Scientist: An arginine on one of the target's helices has a nanobody loop gathered around it. The target is the putative alkaline shock family protein YloU from Actinomycetes, or possibly one domain of it.

Target sequence: MGDEPTAADLVASAARSVPGVRDLHGGAMGEVATYLPGRRVAGVRVQDHRCSVHVVIDWEAGIAETAERVRAAVRPLVDGPVDVTVEDIADPAPAQDATGA

Starting nanobody: QVQLVESGGGSVQAGGSLRLSCAASGQTSSIISMGWFRQAPGKEREGVAALITVVGITYYADSVKGRFTVSLDNAKNTVYLQMNSLKPEDTALYYCAALAIGGSGGWTPGGPDYWGQGTQVTVSA

Folding the sequences together gives this model.
Amino acid sequence: MGDEPTAADLVASAARSVPGVRDLHGGAMGEVATYLPGRRVAGVRVQDHRCSVHVVIDWEAGIAETAERVRAAVRPLVDGPVDVTVEDIADPAPAQDATGA
Amino acid sequence: QVQLVESGGGSVQAGGSLRLSCAASGQTSSIISMGWFRQAPGKEREGVAALITVVGITYYADSVKGRFTVSLDNAKNTVYLQMNSLKPEDTALYYCAALAIGGSGGWTPGGPDYWGQGTQVTVSA
Repeated sequence: MGDEPTAADLVASAARSVPGVRDLHGGAMGEVATYLPGRRVAGVRVQDHRCSVHVVIDWEAGIAETAERVRAAVRPLVDGPVDVTVEDIADPAPAQDATGA
Repeated sequence: QVQLVESGGGSVQAGGSLRLSCAASGQTSSIISMGWFRQAPGKEREGVAALITVVGITYYADSVKGRFTVSLDNAKNTVYLQMNSLKPEDTALYYCAALAIGGSGGWTPGGPDYWGQGTQVTVSA
């Protein structure tokens, strides 16, 4: 059971899956995260019956629309209000394959 | 590791229909969303449709909404794109894409963790 996805993992997954979300964002100091044994989930904080999700949105995506879609995708996964923060709006990056390492 | 293989592309006249399939294999239990991008000659790759497996929510590009339907057969680890009322501007190479749990990608043109090789759809006037 130790390798089952946590609530934070599911929240991050749902947020990343919303069209227009480029990435999650851990805040200016890395302060927005959920800490787990041996790892962290950046951009997701589940605390005191509240879920915070911080994202970077693509330049061409509608900010308000995308943020609402993130909230809606995350809401079924948690027991409380969902706050979505757009930390940055990223310019279209040249397509660059991030080879896994 | 996840592999994605598309099929179902082809040529059709405007107003016709096609159904694309994308079979996933490998560590498919790690997949959190699947969907479709397309790229027409001389244009940038764009998102077409996405399905978030854990919550069952679907998304569509405005240009295809009401005409295309994305769906998933969990038993076969296969996502489908039903394309109805096809128009010449739907002509493109269609790519299946997936995000995996623990990955760092997003649902943007270069962002998904896994990609298929693409299947060509050509719609003639």

How do they fit together?

Colleague: Every structure and binding effect here is computed, not measured. Numbering each chain sequentially, that arginine is the target's R16. It forms a salt bridge with the binder's D113 and hydrogen bonds with the CDR3 backbone at A100, G103, G105 and W107. CDR1 meets the target's S13 and S17, while CDR2 reaches a second helix running through R69, A73, P76 and L77. Each mutant is built on the incumbent, the best design so far, and compared with it.

Scientist: What does Y59R in the binder do to binding?

Colleague: It is predicted to impair binding severely. Y59, in CDR2, lies against the target's V18, P19 and R69, and with arginine there the binder has no reliable pose. An aromatic ring suits that partly nonpolar surface. The mutation probably sacrifices this fit while bringing a positive charge close to R69.

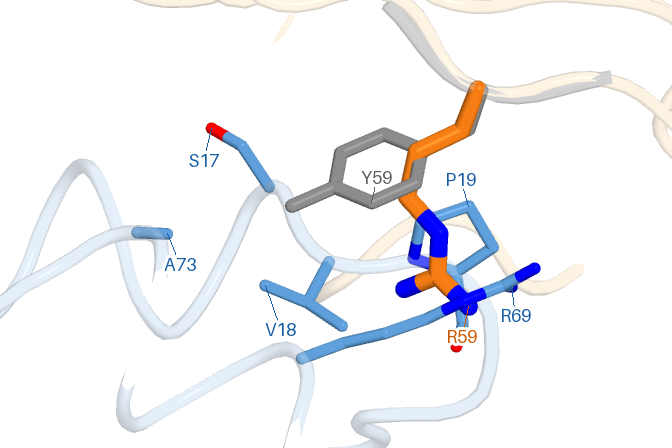
Y59R laid onto the earlier pose, with the old side chain gray, the new one orange, and target residues including V18, P19 and R69 blue. Only one of the repeated predictions is pictured each time, with dashes for its possible hydrogen bonds; the text follows the consensus of the predictions, so the two can differ.

Scientist: How does V55F rank against the incumbent?

Colleague: Below it in predicted binding. V55 in CDR2 rests on the target's P76 and L77, whereas phenylalanine keeps only L77. The pose shifts, and CDR3 gains contacts with the target's R22, but Y59 loses R69 and W107 loses P19. The ring seems too large to sit where valine does.

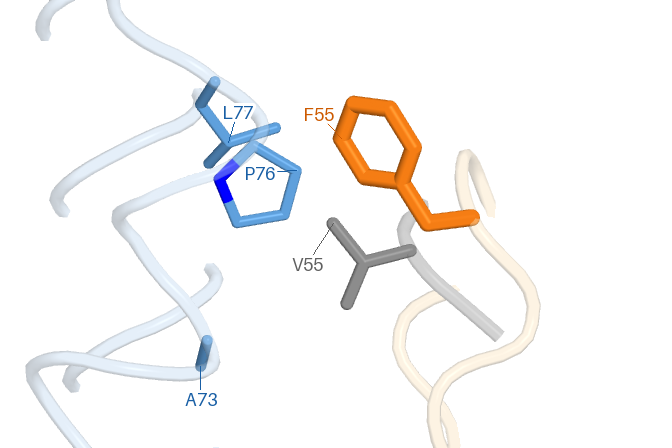
V55F with the target's A73, P76 and L77.

Scientist: Is the S104D mutant a stronger binder, a weaker one, or no different?

Colleague: No real change is predicted. S104 in CDR3 only grazes the target's R16 and D23. Aspartate might seem a natural partner for R16, but the hydrogen bond it gains uses its backbone, and the binder's G103 loses its own bond to R16. One bond apparently replaces another.

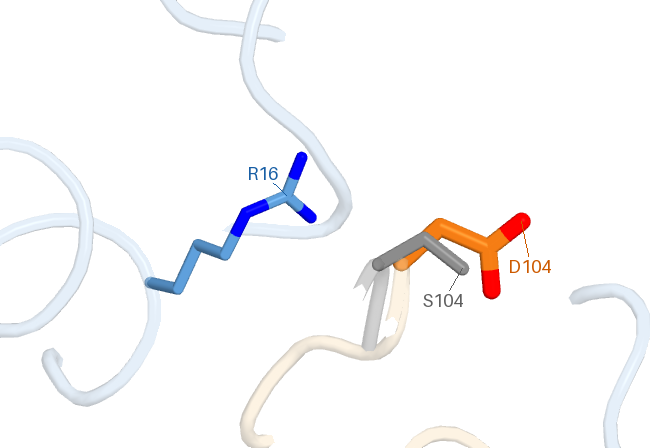
S104D with the target's R16.

Scientist: Should I prioritize S104A?

Colleague: There is no particular reason to, as modelled binding stays about the same. Alanine brushes the target's R16 and D23 as serine does, and also R22. With serine, aspartate and alanine all level, this side chain seems to contribute little.

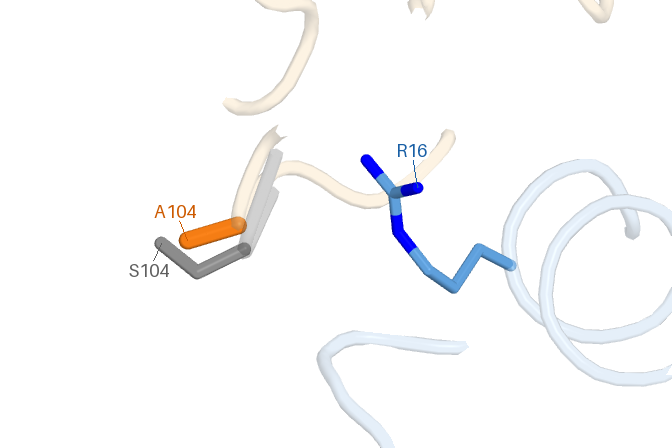
S104A with the target's R16.

Scientist: Does I57R leave binding unchanged?

Colleague: No, predicted binding drops sharply. I57 in CDR2 sits against the target's A73, and the arginine mutant yields no trustworthy pose. A long, charged side chain is probably a poor match for a helix surface that offers an alanine methyl group.

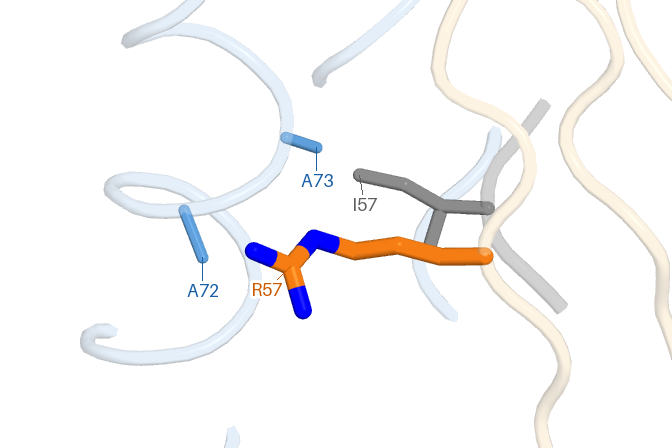
I57R with the target's A72 and A73.

Scientist: Does A100L compromise recognition of the target?

Colleague: No, predicted recognition improves, and this mutant becomes the incumbent. A100 in CDR3 makes a backbone hydrogen bond to the target's R16, while leucine merely skims S13. Around it, the binder's G103 and G105 lose their bonds to R16 and L99 loses its contact there, but S104 gains a backbone bond to R16 and G102 one to S13. The benefit may come from how the loop settles, since leucine itself touches so little.

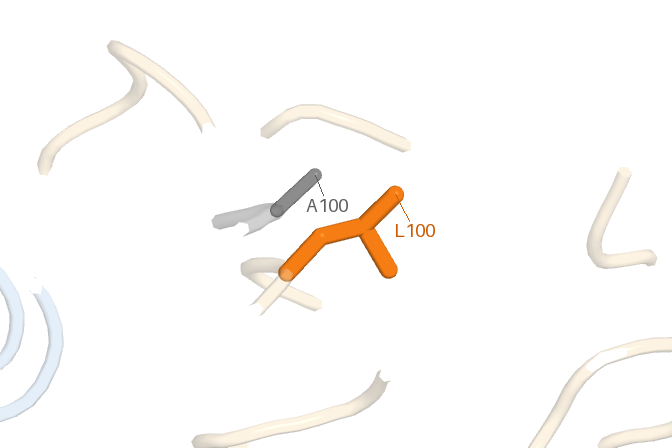
A100L, with no target residue near enough to be drawn.

Scientist: With L100 in place, what does I57F do?

Colleague: It impairs predicted binding. In this incumbent, I57 only lightly touches the target's A72 and A73. Phenylalanine presses against both, but the binder's V55 loses L77 and Y59 loses V18. The ring seems to make its own contacts at its neighbors' expense. Both this and the arginine result suggest limited room for a larger residue.

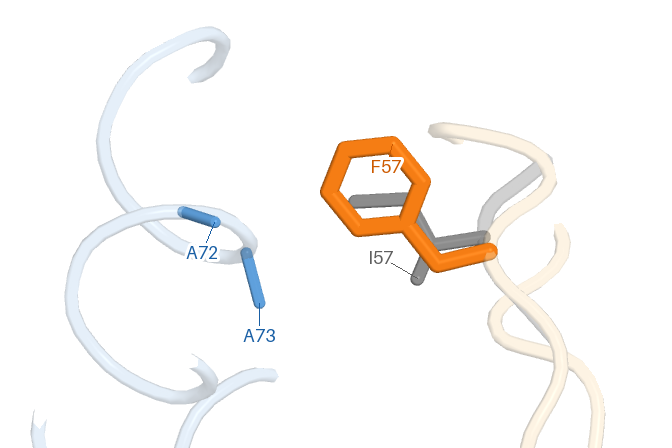
I57F with the target's A72 and A73.

Scientist: Where does V54E rank?

Colleague: Far below the incumbent in predicted binding. Valine and glutamate at this CDR2 position both just brush the target's L77, yet the pose moves. CDR3 regains some contacts with R16, while I101 loses the target's L10 and G102 its bond to S13. A charge beside the nonpolar L77 may be unfavorable, though so faint a contact hardly explains the size of the drop.

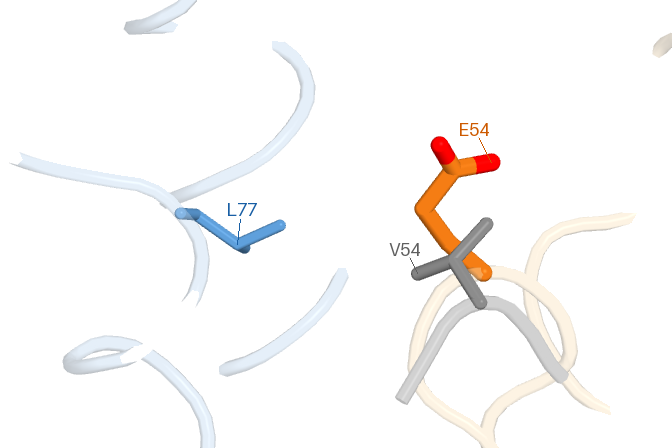
V54E with the target's L77.

Scientist: Which bin does S33L fall into: stronger, weaker or no change?

Colleague: Much weaker, by prediction. S33 in CDR1 hydrogen bonds to the target's S17. Leucine instead lies against S13 and S17, and the binder shifts. Its I52 moves from S17 to S13 and A14, and its V55 loses both P76 and L77. The added bulk probably pushes CDR2 out of position.

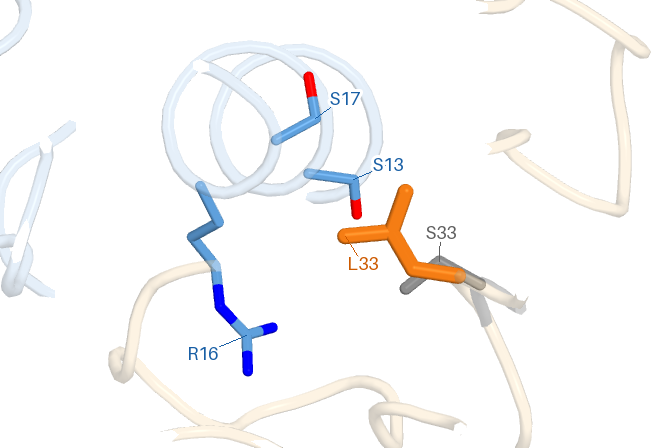
S33L with the target's S13, R16 and S17, the old binder laid onto the new pose.

Scientist: Is L99Y worth prioritizing?

Colleague: No, deprioritize it, because predicted binding falls. L99 in CDR3 contacts the target's S17, and tyrosine reaches both R16 and S17. The binder also gains contacts with the target's L10, P19 and L77. These additions do not explain the loss, and they show that touching more of the target need not mean a better design.

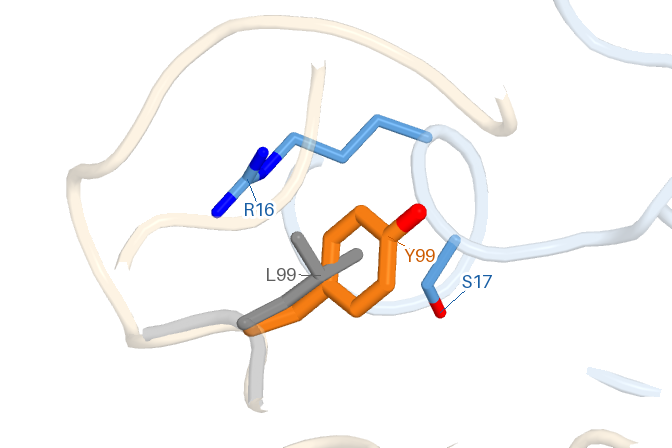
L99Y with the target's R16 and S17.

Scientist: Does binding stay the same with P109T?

Colleague: Yes, it is predicted to be about unchanged. P109 in CDR3 has no consistent contact with the target. Threonine meets A93 near the target's C-terminal end, while the binder's S33 loses its hydrogen bond to S17. The two may offset each other, and it suggests that losing that bond is not the whole problem with S33L.

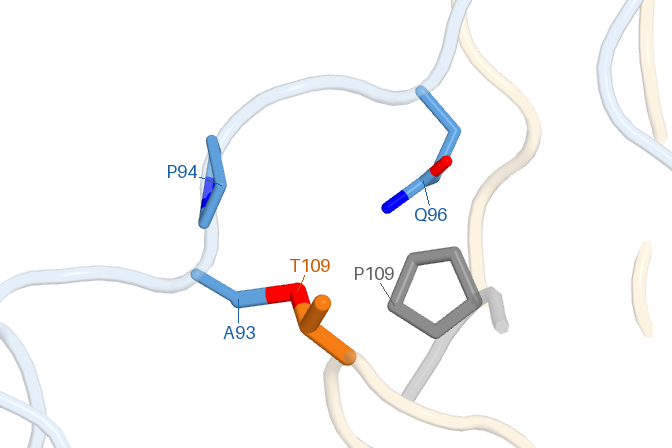
P109T with the target's A93, P94 and Q96, the old binder laid onto the new pose.

Scientist: Does L100N harm recognition?

Colleague: No, predicted recognition is essentially unaffected, so leucine stays. Leucine's faint touch on the target's S13 gives way to a backbone hydrogen bond from N100 to R16, and I101 gains one too. The binder's L99 picks up R16 and I57 picks up A73, but V55 loses P76, I101 loses L10 and G102 loses S13. Since a polar residue does as well, the advantage over alanine probably does not depend on hydrophobic packing.

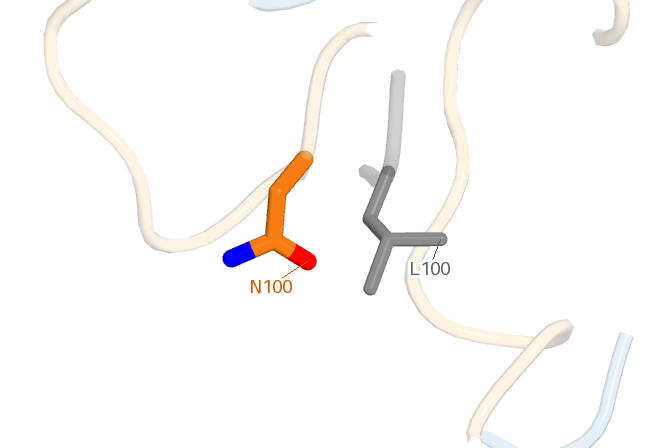
L100N, with no target residue close enough to appear.

Scientist: What effect does G106S have?

Colleague: It enhances predicted binding, making this the new incumbent. G106 in CDR3 grazes the target's R16, and serine extends that light contact to V21 and R22. No new hydrogen bond accounts for the gain. Serine is less flexible than glycine, so it may steady the loop beside W107, whose backbone bonds to R16.

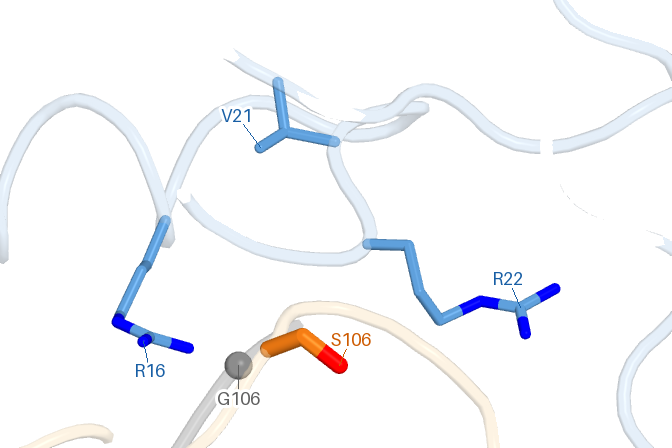
G106S with the target's R16, V21 and R22.

Scientist: How does I101L compare with the incumbent, which now has L100 and S106?

Colleague: It ranks lower in predicted binding. Both residues at this CDR3 position sit against the target's P5, D9 and L10, so the contacts give no explanation. Isoleucine branches closer to the backbone, which may fit this surface better or hold the loop in a more suitable shape.

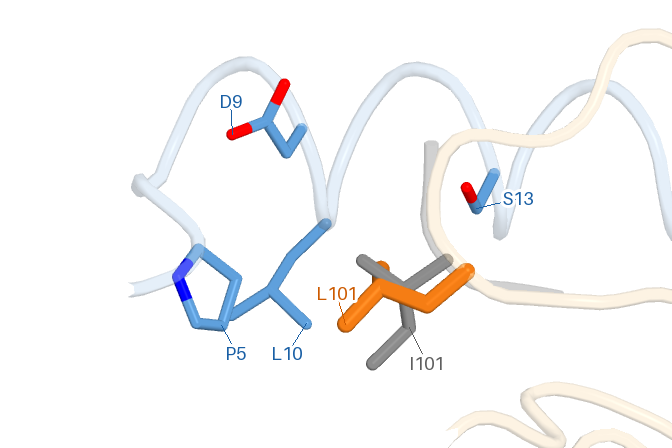
I101L with the target's P5, D9, L10 and S13.

Scientist: Would you class G103W as stronger, weaker or no change?

Colleague: No appreciable change in computed binding. G103 in CDR3 skims the target's S13 and R16, and tryptophan skims only R16. The large ring probably points away from the target, where it neither helps nor obstructs.

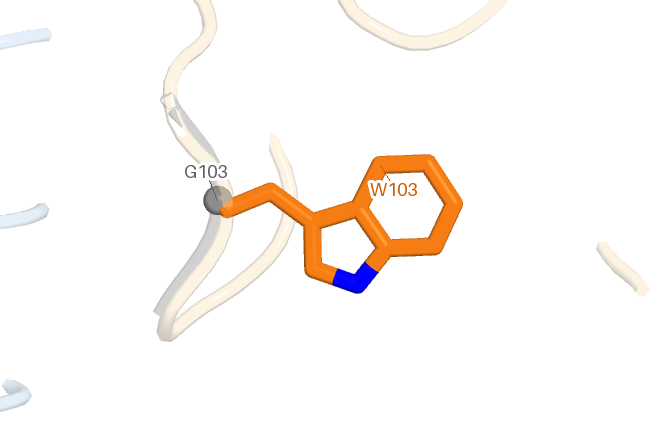
G103W, with no target residue within drawing range.

Scientist: Should G102I be a priority?

Colleague: Yes, predicted binding rises, and it becomes the incumbent. G102 in CDR3 makes a backbone hydrogen bond to the target's S13. Isoleucine gives that up and rests against D9, alongside the binder's I101. It cannot pair with the aspartate's charge, so the gain plausibly comes from covering more of the helix or stiffening a glycine-rich loop.

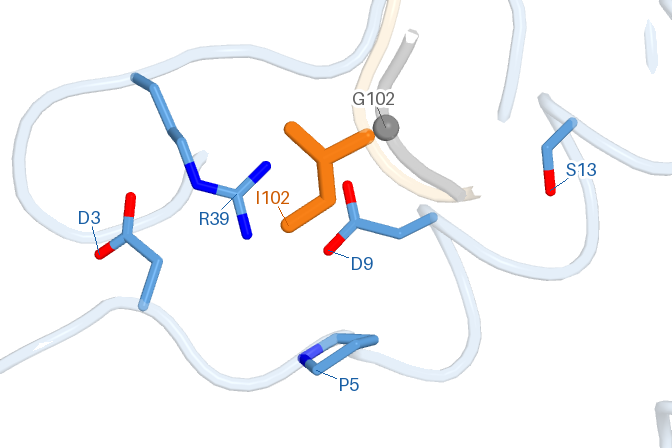
G102I with the target's D3, P5, D9, S13 and R39.

Scientist: Which design is best overall?

Colleague: The one carrying A100L, G106S and G102I, all in CDR3. It is predicted to bind far better than the starting nanobody, and its interface is modelled with confidence.

Final sequence: QVQLVESGGGSVQAGGSLRLSCAASGQTSSIISMGWFRQAPGKEREGVAALITVVGITYYADSVKGRFTVSLDNAKNTVYLQMNSLKPEDTALYYCAALLIIGSGSWTPGGPDYWGQGTQVTVSA

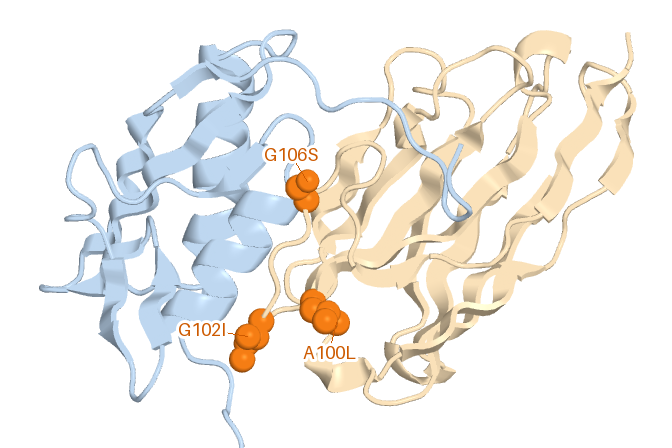
The final complex, with the target pale blue, the binder pale orange, and side chains that differ from the start as orange spheres.

Scientist: So what does this target want from a binder?

Colleague: The predictions favor a CDR3 that meets the target's R16 through backbone hydrogen bonds, here at the binder's S104 and W107, with L99 against R16 and S17 and W107 against P19. They favor isoleucine at binder positions 101 and 102 to cover the target's P5, D9 and L10, serine over glycine at 106, and leucine or asparagine at 100. Positions 103, 104 and 109 tolerate the substitutions tried.

In CDR1 and CDR2, they favor keeping a small S33 beside the target's S17, with I32 on S13 and I52 on S17. The second helix appears to suit the binder's aliphatic V54, V55 and I57, with the aromatic Y59 spanning the target's V18, P19 and R69. The binder's framework K65 remains near R69, a pairing of like charges that no mutant tests.

The predictions disfavor glutamate at binder position 54, arginine at 57 or 59, extra bulk at 33, 55, 57 or 99, and even the subtle switch to leucine at 101.